Mutations in an antibody Fv designed against a BTB domain-containing protein

The target was a BTB domain-containing protein from Bilateria.

Target sequence: MNLMDSENRVVLNVGGIRHETYKATLKKIPATRLSRLTEALANYDPILNEYFFDRHPGVFAQVLNYYRTGKLHYPTDVCGPLFEEELEFWGLDSNQVEPCCWMTYTQVSVTTYK

Starting Fv, numbered sequentially along each chain: VH: QVQLQESGPGLVAPSQSLSITCTVSGFSIAPYNMNWVRQPPGKGLEWLGMIDAFGRTYYNSALKSRLSISKDNSKSQVFLKMNSLHTDDTARYYCARLSRGKKTYWGQGTTVTVSS VL: DIVLTQSPASLSASVGETVTITCRASGNVFRILAWYQQKQGKSPQLLVYYASNLKDGVPSRFSGSGSGTQYSLKINSLQPDDFGSYYCQHVSRKSTFGGGTKLEIK

Predicted starting complex, target first:
């Protein structure tokens, strides 16, 4: 019997919200923060067996689904510049946003320059 | 610090194929859309195509039957191939990271002349 | 596919004048519209993103506006360094450029 399931999974705690996915899912986009996770990183907790990120959990939910599906959706509760900052942290490109989110993105893309 | 540098053949005969390489430094190309744009002498910018983080490609509809875009993330290179050249394909060819936001980067471009 | 129709195609103006360049999209681009300046022999340089946000270092005499399908770039009090070509751009899976506006000294 192949024991892939439990040993091939990873837990990500982002802003106090826990997410679980396969390690292979995170490898779909190489050279990104999520594709380079190792237990040697300072944010790995060996007792909880999880990685902690003090980042926006709503944006991260869309980030993780992007790795899963290849489709990036814009969450409605953040402004465009904040969304771009979060994607930069994950090493991703906001130009990947799906057309279905463009109307909402237009309403919240009035820029607060940081 | 960011640099995109195109390398192409300069002169190509009609009916032949064009191959251009974009070599990128200063950022990893893997998670970003990488684009090709051309500009014929004295004319405007024409978007050719893009390759995304998943290797999906999107092309200018008028040219898609002749275009192929690929990349090699480990070499930090993006490739353009265009088949069945004719003199109207004479242009300066750019690679670019295009963005809805402010982080856009362009190469210097490389001139390709299609002539007997 | 989105088509951007830019007008005028060319424009002559004197230093100190105010000019406006327009860009009409064939469909809603949701303010995902950029303006570029291109000097002779150079690569395009970003001026405006998200229809109205100036890139750092761009003089405040440049301004972008618009929504839906109609957008404009306004240049107040033209300076000698402002002459060149201007392009609007929509960035998506299939990006597109306007036809360009050549701004010349009168």
């Amino acid at each position: 019997m192949n024991l892939m399931d439990s040993e091939n999974r990873v837990v990500l705690n982002v802003g106090g919200i826990r997410h679980e996915t396969y390690k292979a899912t995170l490898k779909k986009i190489p050279a990104t923060r999520l594709s380079r996770l190792t237990e040697a990183l300072a944010n790995y907790d060996p007792i909880l067996n999880e990685y902690f990120f003090d980042r926006h959990p709503g944006v991260f939910a869309q980030v993780l689904n992007y790795y899963r599906t290849g489709k990036l959706h814009y969450p409605t509760d953040v402004c465009g510049p904040l969304f771009e900052e979060e994607l930069e942290f994950w090493g991703l490109d906001s130009n990947q946003v799906e057309p279905c989110c463009w109307m909402t993105y237009t309403q919240v893309s009035v820029t607060t320059y940081k | 610090q960011v640099q995109l540098q195109e390398s192409g053949p300069g002169l190509v005969a009609p009916s032949q194929s064009l191959s251009i390489t974009c070599t990128v430094s200063g950022f990893s190309i893997a998670p970003y859309n990488m684009n090709w744009v051309r500009q014929p002498p004295g004319k405007g910018l024409e978007w050719l195509g893009m390759i995304d983080a998943f290797g999906r490609t999107y092309y200018n509809s008028a040219l898609k039957s002749r275009l192929s875009i690929s990349k090699d993330n480990s070499k930090s290179q993006v490739f353009l191939k265009m088949n069945s050249l004719h003199t109207d394909d004479t242009a300066r060819y750019y690679c670019a990271r295009l963005s809805r936001g402010k982080k856009t980067y362009w190469g210097q471009g490389t001139t390709v002349t299609v002539s007997s | 596919d989105i088509v951007l129709t830019q007008s005028p195609a060319s424009l002559s103006a004197s230093v100190g004048e105010t000019v406006t360049i327009t860009c009409r999209a064939s469909g809603n681009v949701f303010r995902i519209l950029a303006w570029y300046q291109q000097k002779q022999g150079k690569s395009p340089q970003l001026l405006v993103y998200y229809a109205s946000n100036l890139k750092d270092g761009v003089p405040s005499r440049f301004s972008g506006s618009g929504s839906g399908t109609q957008y404009s770039l306004k240049i107040n009090s033209l300076q000698p360094d402002d002459f060149g070509s201007y392009y609007c751009q929509h960035v998506s899976r299939k990006s597109t450029f306007g036809g360009g506006t050549k701004l010349e000294i009168k």

All structures and binding effects described here were predicted by a model, and none is an experimental result.

The first mutant, heavy-chain p.Leu98Tyr in CDR-H3, ranked about level with the starting design. Leu98 had only grazed target Asn95, and Tyr98 made a backbone hydrogen bond to it. Such a bond does not require an aromatic ring, so the larger side chain apparently added little. The starting design remained the baseline.

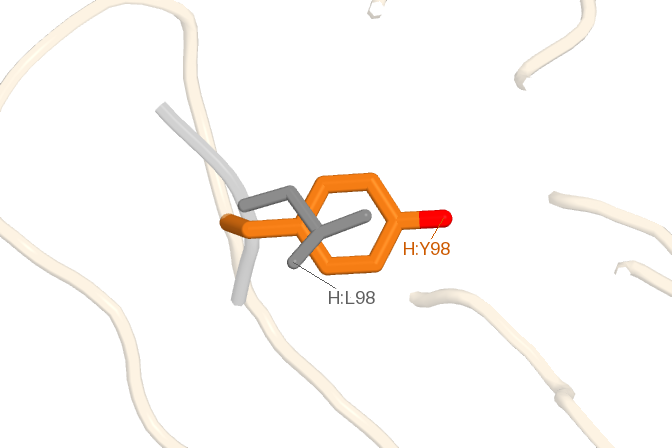
Heavy-chain p.Leu98Tyr, with the old side chain in gray and the new one in orange; target residues, blue in close-ups, are too distant to be drawn here. These views use one predicted model apiece and draw its polar contacts as dashes; a bond that most other predictions lack is treated as absent in the text.

Heavy-chain p.Asp52Gln in CDR-H2 was predicted to bind worse. Asp52 had made only marginal contact with target Gln96, and the mutant could not be positioned reliably. A short, charged side chain may have suited this spot better than a longer, neutral one, but the contacts did not establish that. Asp52 stayed.

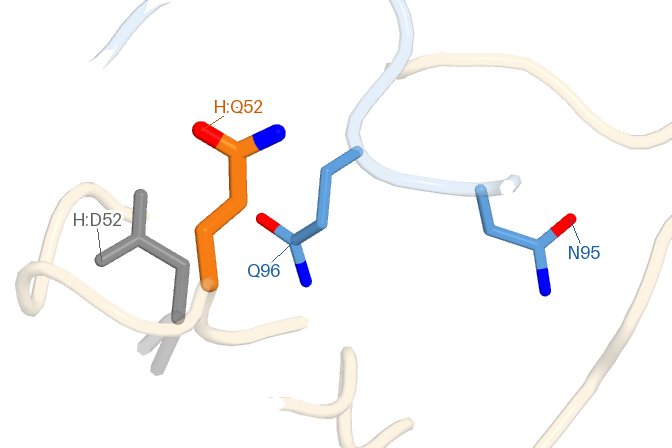
Heavy-chain p.Asp52Gln, with target Asn95 and Gln96.

With heavy-chain p.Arg56Thr, also in CDR-H2, the modelled interface deteriorated. Arg56 had hydrogen-bonded to the backbone of Gly70 in a target loop, whereas the threonine mutant had no dependable placement. Arginine carries its hydrogen-bond donors at the end of a long chain, and threonine probably lacked the reach. The mutation was dropped.

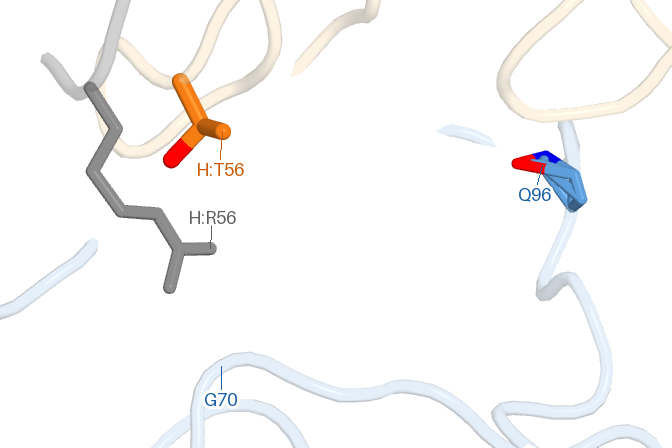
Heavy-chain p.Arg56Thr, with target Gly70 and Gln96.

Light-chain p.Ser92Met in CDR-L3 came out ahead in the prediction. Serine had hardly reached Trp102, on a target helix, but methionine lay against it, and light-chain Ile32 picked up a contact with target Thr106. A flexible, nonpolar side chain is a good partner for an indole ring, which plausibly explained the gain. This mutant became the baseline.

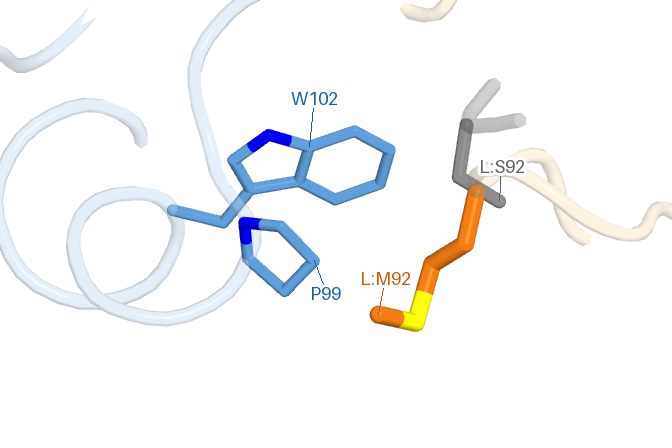
Light-chain p.Ser92Met, with target Pro99 and Trp102.

The modelled interaction got stronger with heavy-chain p.Tyr32His in CDR-H1. Tyrosine had simply rested against Asp93 in a target loop. Histidine kept that contact and added a hydrogen bond, suggesting that its compact ring offered the aspartate a better-placed polar partner. His32 was carried forward.

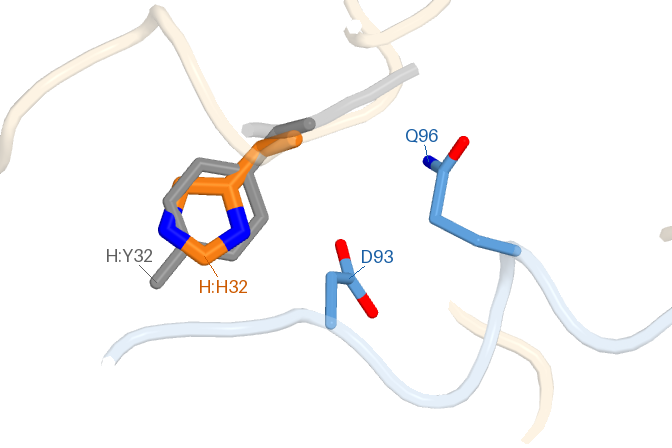
Heavy-chain p.Tyr32His, with target Asp93 and Gln96.

A mutant combining heavy-chain p.Ser99Gly in CDR-H3 with light-chain p.Phe30Gly in CDR-L1 ranked higher than the baseline. Heavy-chain Ser99 had hydrogen-bonded to target Asn95, which its replacement only brushed. Light-chain Phe30 had leaned on target Met103, while glycine there made faint contact with Thr106 and Val110. Heavy-chain Leu98 gained a backbone hydrogen bond to Asn95, but packing was lost between heavy-chain His32 and Asp93, light-chain Ile32 and Trp102, and light-chain Tyr50 and Val110.

These mostly lost contacts did not explain the gain. Glycine removes bulk and frees the backbone, so the loops may have settled more comfortably. Neither mutation could be credited separately, and both entered the baseline.

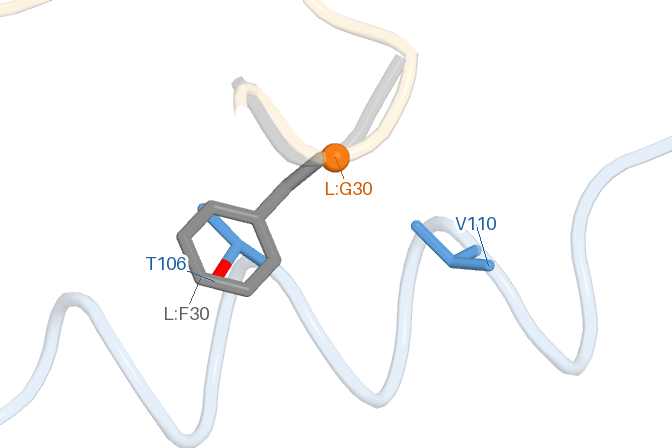
Light-chain p.Phe30Gly, with target Thr106 and Val110 and the old binder overlaid on the new pose.

Light-chain p.Val91Phe in CDR-L3 left the ranking essentially unchanged. Phenylalanine pressed against target Asn95, which valine had only skimmed, and heavy-chain Arg97 formed a salt bridge with target Asp93. An aromatic ring may have had little to gain from covering a polar amide. Val91 was retained.

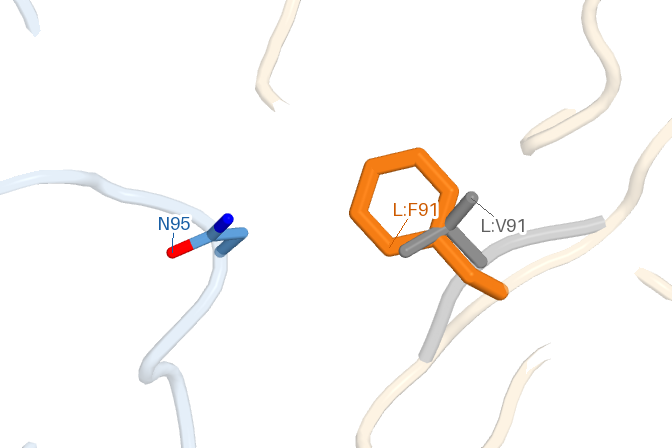
Light-chain p.Val91Phe, with target Asn95 and the old binder overlaid on the new pose.

Heavy-chain p.Asn33Phe in CDR-H1 came out about even in the prediction. Asn33 had contacted and hydrogen-bonded to target Gln96, and its backbone had bonded to Asp93. Phenylalanine kept the backbone bond and spread across Asp93, Asn95 and Gln96, but lost the hydrogen bond to Gln96. Heavy-chain His32 and Arg97 also gained contacts with Asp93. The added contacts seemed merely to offset the lost bond, and the baseline kept Asn33.

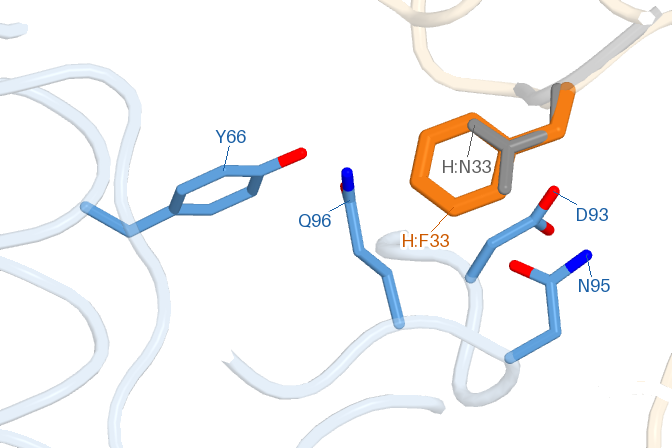
Heavy-chain p.Asn33Phe, with target Tyr66, Asp93, Asn95 and Gln96.

The modelled interface improved with heavy-chain p.Arg100Ile in CDR-H3. Arginine had touched target Ser94 and Tyr105 and hydrogen-bonded to the latter, whereas isoleucine sat against Ser94 and Asn95. Light-chain Met92 now reached Tyr105, heavy-chain His32 packed against Asp93 again, and heavy-chain Arg97 formed a salt bridge with Asp93. A compact hydrophobic residue perhaps let its neighbors close in, and it avoided the cost of partly burying a charge. Ile100 joined the baseline.

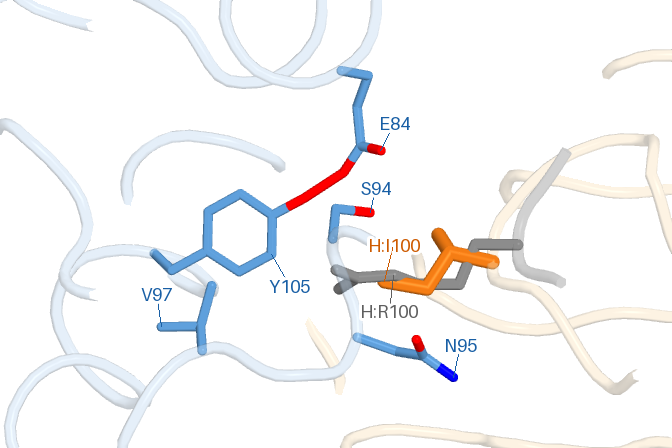
Heavy-chain p.Arg100Ile, with target Glu84, Ser94, Asn95, Val97 and Tyr105.

Light-chain p.Tyr50Ser in CDR-L2 was predicted to bind better. Tyrosine had hydrogen-bonded to Glu84 on a target helix and lain against both it and Tyr113, while serine scarcely reached Glu84. The gains appeared elsewhere. Light-chain Arg31 left Tyr113, met Gly80 and hydrogen-bonded to the Tyr105 backbone, and heavy-chain Ile100 also contacted Tyr105, although heavy-chain Arg97 lost its salt bridge. Removing the ring may have made room for Arg31 to take a better position. This mutant became the baseline.

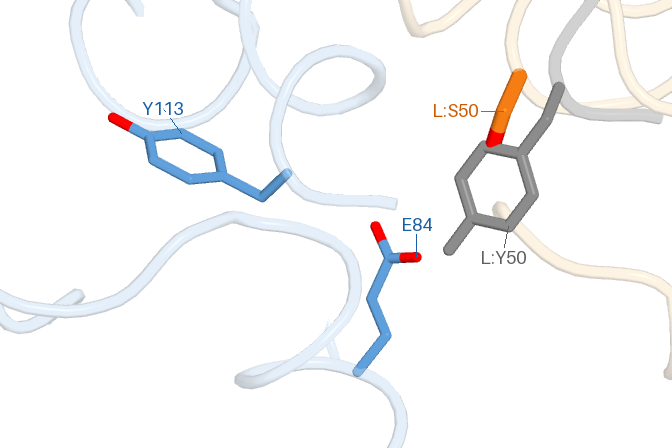
Light-chain p.Tyr50Ser, with target Glu84 and Tyr113.

Light-chain p.Gly30Arg in CDR-L1 ranked far lower. Glycine had sat at the edge of target Thr106, and arginine found no consistent partner. The pose shifted, and heavy-chain Asn33 lost its hydrogen bonds to target Asp93, Asn95 and Gln96, a loss that the returning salt bridge from heavy-chain Arg97 to Asp93 did not make up. The long side chain probably did not fit the existing arrangement, and the mutation was discarded.

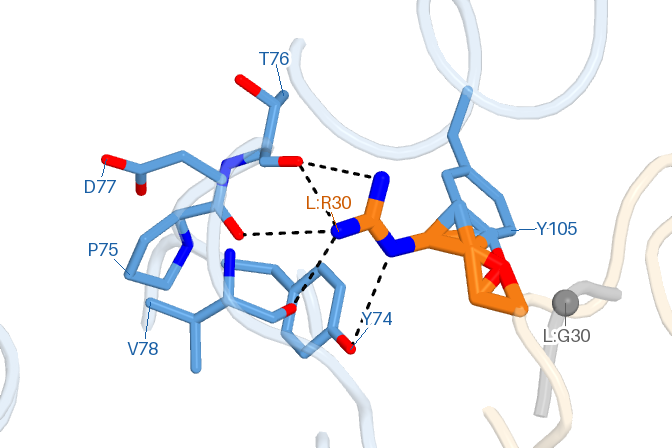
Light-chain p.Gly30Arg, with target Tyr74 through Val78 and Tyr105 and the old binder overlaid on the new pose.

With light-chain p.Gly30Leu, the modelled interaction got much weaker. Leucine made more contact than glycine had, lying against target Trp102, Met103 and Thr106. Light-chain Arg93 also gained contact with Pro99, and heavy-chain Arg97 bridged to Asp93. However, heavy-chain Asn33 lost its bonds to Asp93 and Asn95 and its packing against Gln96. Since charged and nonpolar replacements both disturbed this distant residue, bulk or lost backbone freedom was the likely problem. Gly30 stayed.

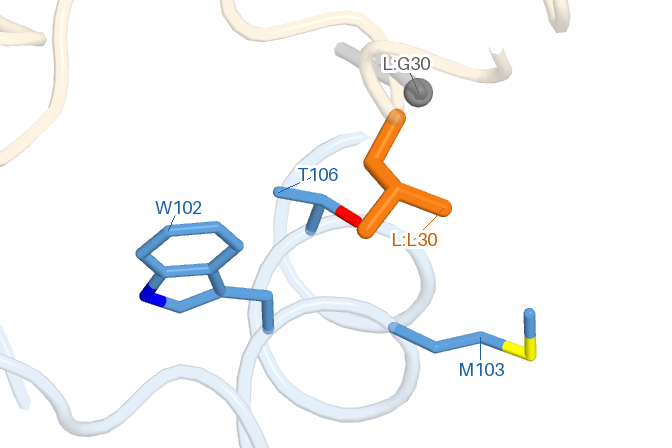
Light-chain p.Gly30Leu, with target Trp102, Met103 and Thr106 and the old binder overlaid on the new pose.

Light-chain p.Arg93Tyr in CDR-L3 came out behind in the prediction. Arginine had formed a salt bridge with target Glu98 and rested on Trp102. Tyrosine instead touched Pro99 and made a backbone-to-backbone hydrogen bond with Asn95. Heavy-chain Arg97 again bridged to Asp93, but light-chain Arg31 lost its hold on Gly80, Tyr105 and Thr106. Losing the charge pair and loosening CDR-L1 probably outweighed the new contacts, so Arg93 was kept.

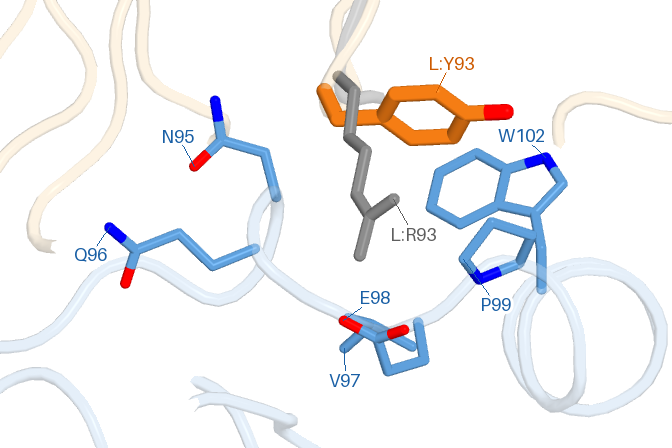
Light-chain p.Arg93Tyr, with target Asn95 through Pro99 and Trp102.

The modelled interface deteriorated with light-chain p.Arg31Gln in CDR-L1. Arginine had formed a salt bridge with target Glu84, hydrogen-bonded to the backbones of Tyr105 and Thr106, and nestled against Gly80, Gln107 and Val108. Glutamine held no lasting contact. Heavy-chain Ile100 also lost Tyr105, while light-chain Arg93 gained Pro99. The site appeared to need arginine's length and positive charge, and the baseline stood.

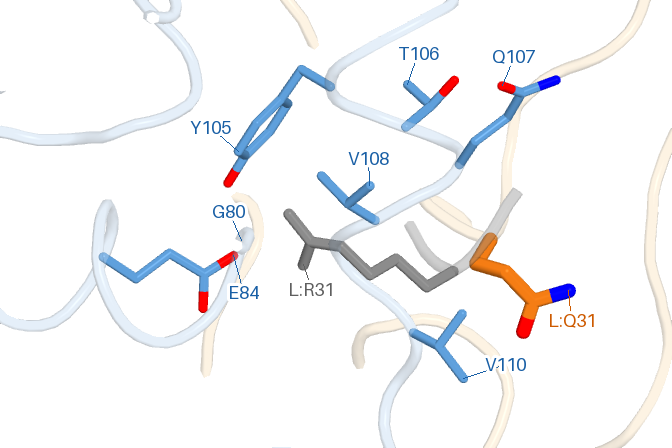
Light-chain p.Arg31Gln, with target Gly80, Glu84, Tyr105 through Val108, and Val110.

Light-chain p.Met92Leu in CDR-L3 was predicted to bind worse. Like methionine, leucine made a backbone hydrogen bond to target Asn95 and contacted Asn95, Trp102 and Tyr105. Light-chain Arg31, Ile32 and Arg93 even gained contacts, with Pro81, Tyr105 and Pro99 respectively, so the contacts did not account for the decline. Unbranched methionine may simply have conformed better to the aromatic surface, and it was retained.

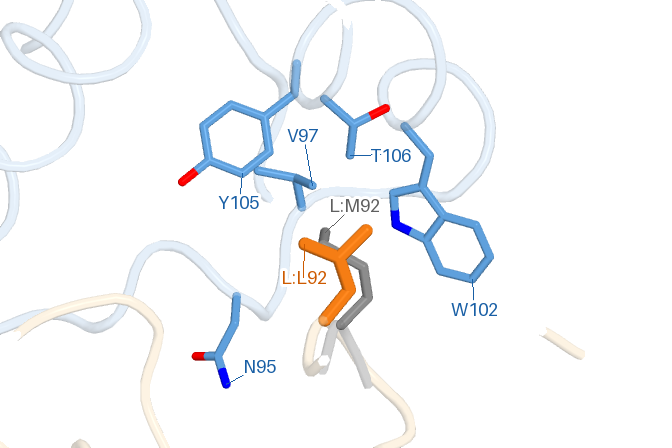
Light-chain p.Met92Leu, with target Asn95, Val97, Trp102, Tyr105 and Thr106.

Heavy-chain p.Arg56Met in CDR-H2 came out far behind in the prediction. The hydrogen bond to the target Gly70 backbone disappeared, and methionine made no stable contact in its place. Across the interface, light-chain Arg31 lost Gly80, its Glu84 salt bridge and its bond to Tyr105. Threonine had a donor but little reach, and methionine had length but no donor, suggesting that this position needed both. Arg56 remained.

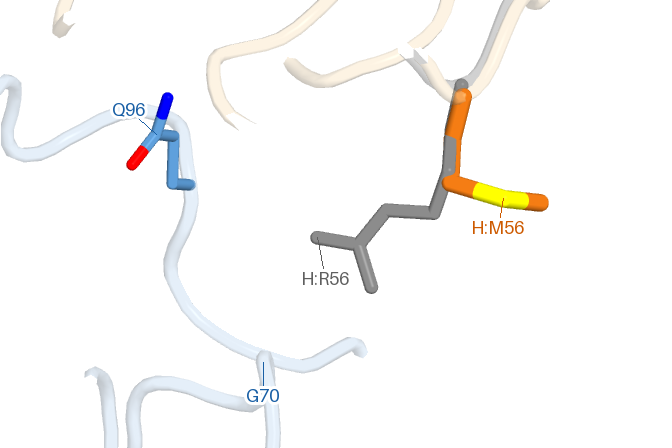
Heavy-chain p.Arg56Met, with target Gly70 and Gln96.

Light-chain p.Met92Thr in CDR-L3 ranked much lower than the baseline. Threonine kept contact with target Trp102 but gave up Asn95 and Tyr105. Light-chain Gly30 gained a backbone hydrogen bond to Thr106 and light-chain Ile32 touched Trp102, yet light-chain Arg31 lost the same contacts as in the previous mutant. Like the original serine, threonine was probably too short and polar to fill the site. The mutation was not kept.

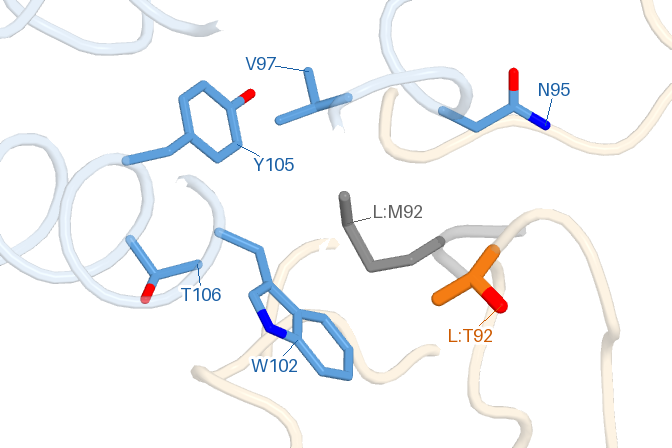
Light-chain p.Met92Thr, with target Asn95, Val97, Trp102, Tyr105 and Thr106.

The best design overall carried heavy-chain p.Tyr32His, p.Ser99Gly and p.Arg100Ile, together with light-chain p.Phe30Gly, p.Tyr50Ser and p.Ser92Met. It was predicted to bind far better than the starting Fv, and its interface was modelled with confidence.

Final sequence: VH: QVQLQESGPGLVAPSQSLSITCTVSGFSIAPHNMNWVRQPPGKGLEWLGMIDAFGRTYYNSALKSRLSISKDNSKSQVFLKMNSLHTDDTARYYCARLGIGKKTYWGQGTTVTVSS VL: DIVLTQSPASLSASVGETVTITCRASGNVGRILAWYQQKQGKSPQLLVYSASNLKDGVPSRFSGSGSGTQYSLKINSLQPDDFGSYYCQHVMRKSTFGGGTKLEIK

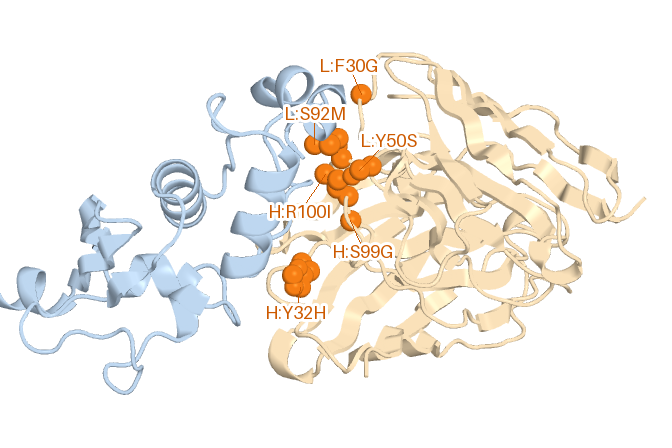
The final complex, with the target in pale blue, the binder in pale orange and the side chains that differ from the start as orange spheres.

Against this target, the predictions favored arginine at light-chain 31 for Glu84 and the nearby helix backbone, at light-chain 93 for Glu98, and at heavy-chain 56 for the Gly70 backbone. Along the target loop from Asp93 to Gln96, they favored polar partners in heavy-chain His32 and Asp52, alongside heavy-chain Asn33, where phenylalanine did about as well. Around target Trp102 and Tyr105, they favored flexible methionine at light-chain 92 and compact, nonpolar isoleucine at heavy-chain 100. Heavy-chain Phe54 against Ile29, Tyr66 and Gly70, heavy-chain Ala30 and Pro31 against Pro30 and Thr32, and heavy-chain Lys103 paired with Glu88 also contributed contacts, but were never varied.

The predictions also favored leaving room, with glycine at light-chain 30 and serine at light-chain 50. The changes to avoid were bulk at light-chain 30, short or branched residues at light-chain 92, and neutral replacements for the three anchoring arginines. Extra local contacts were a poor bargain when they came with a weakened hold at heavy-chain Asn33 or light-chain Arg31.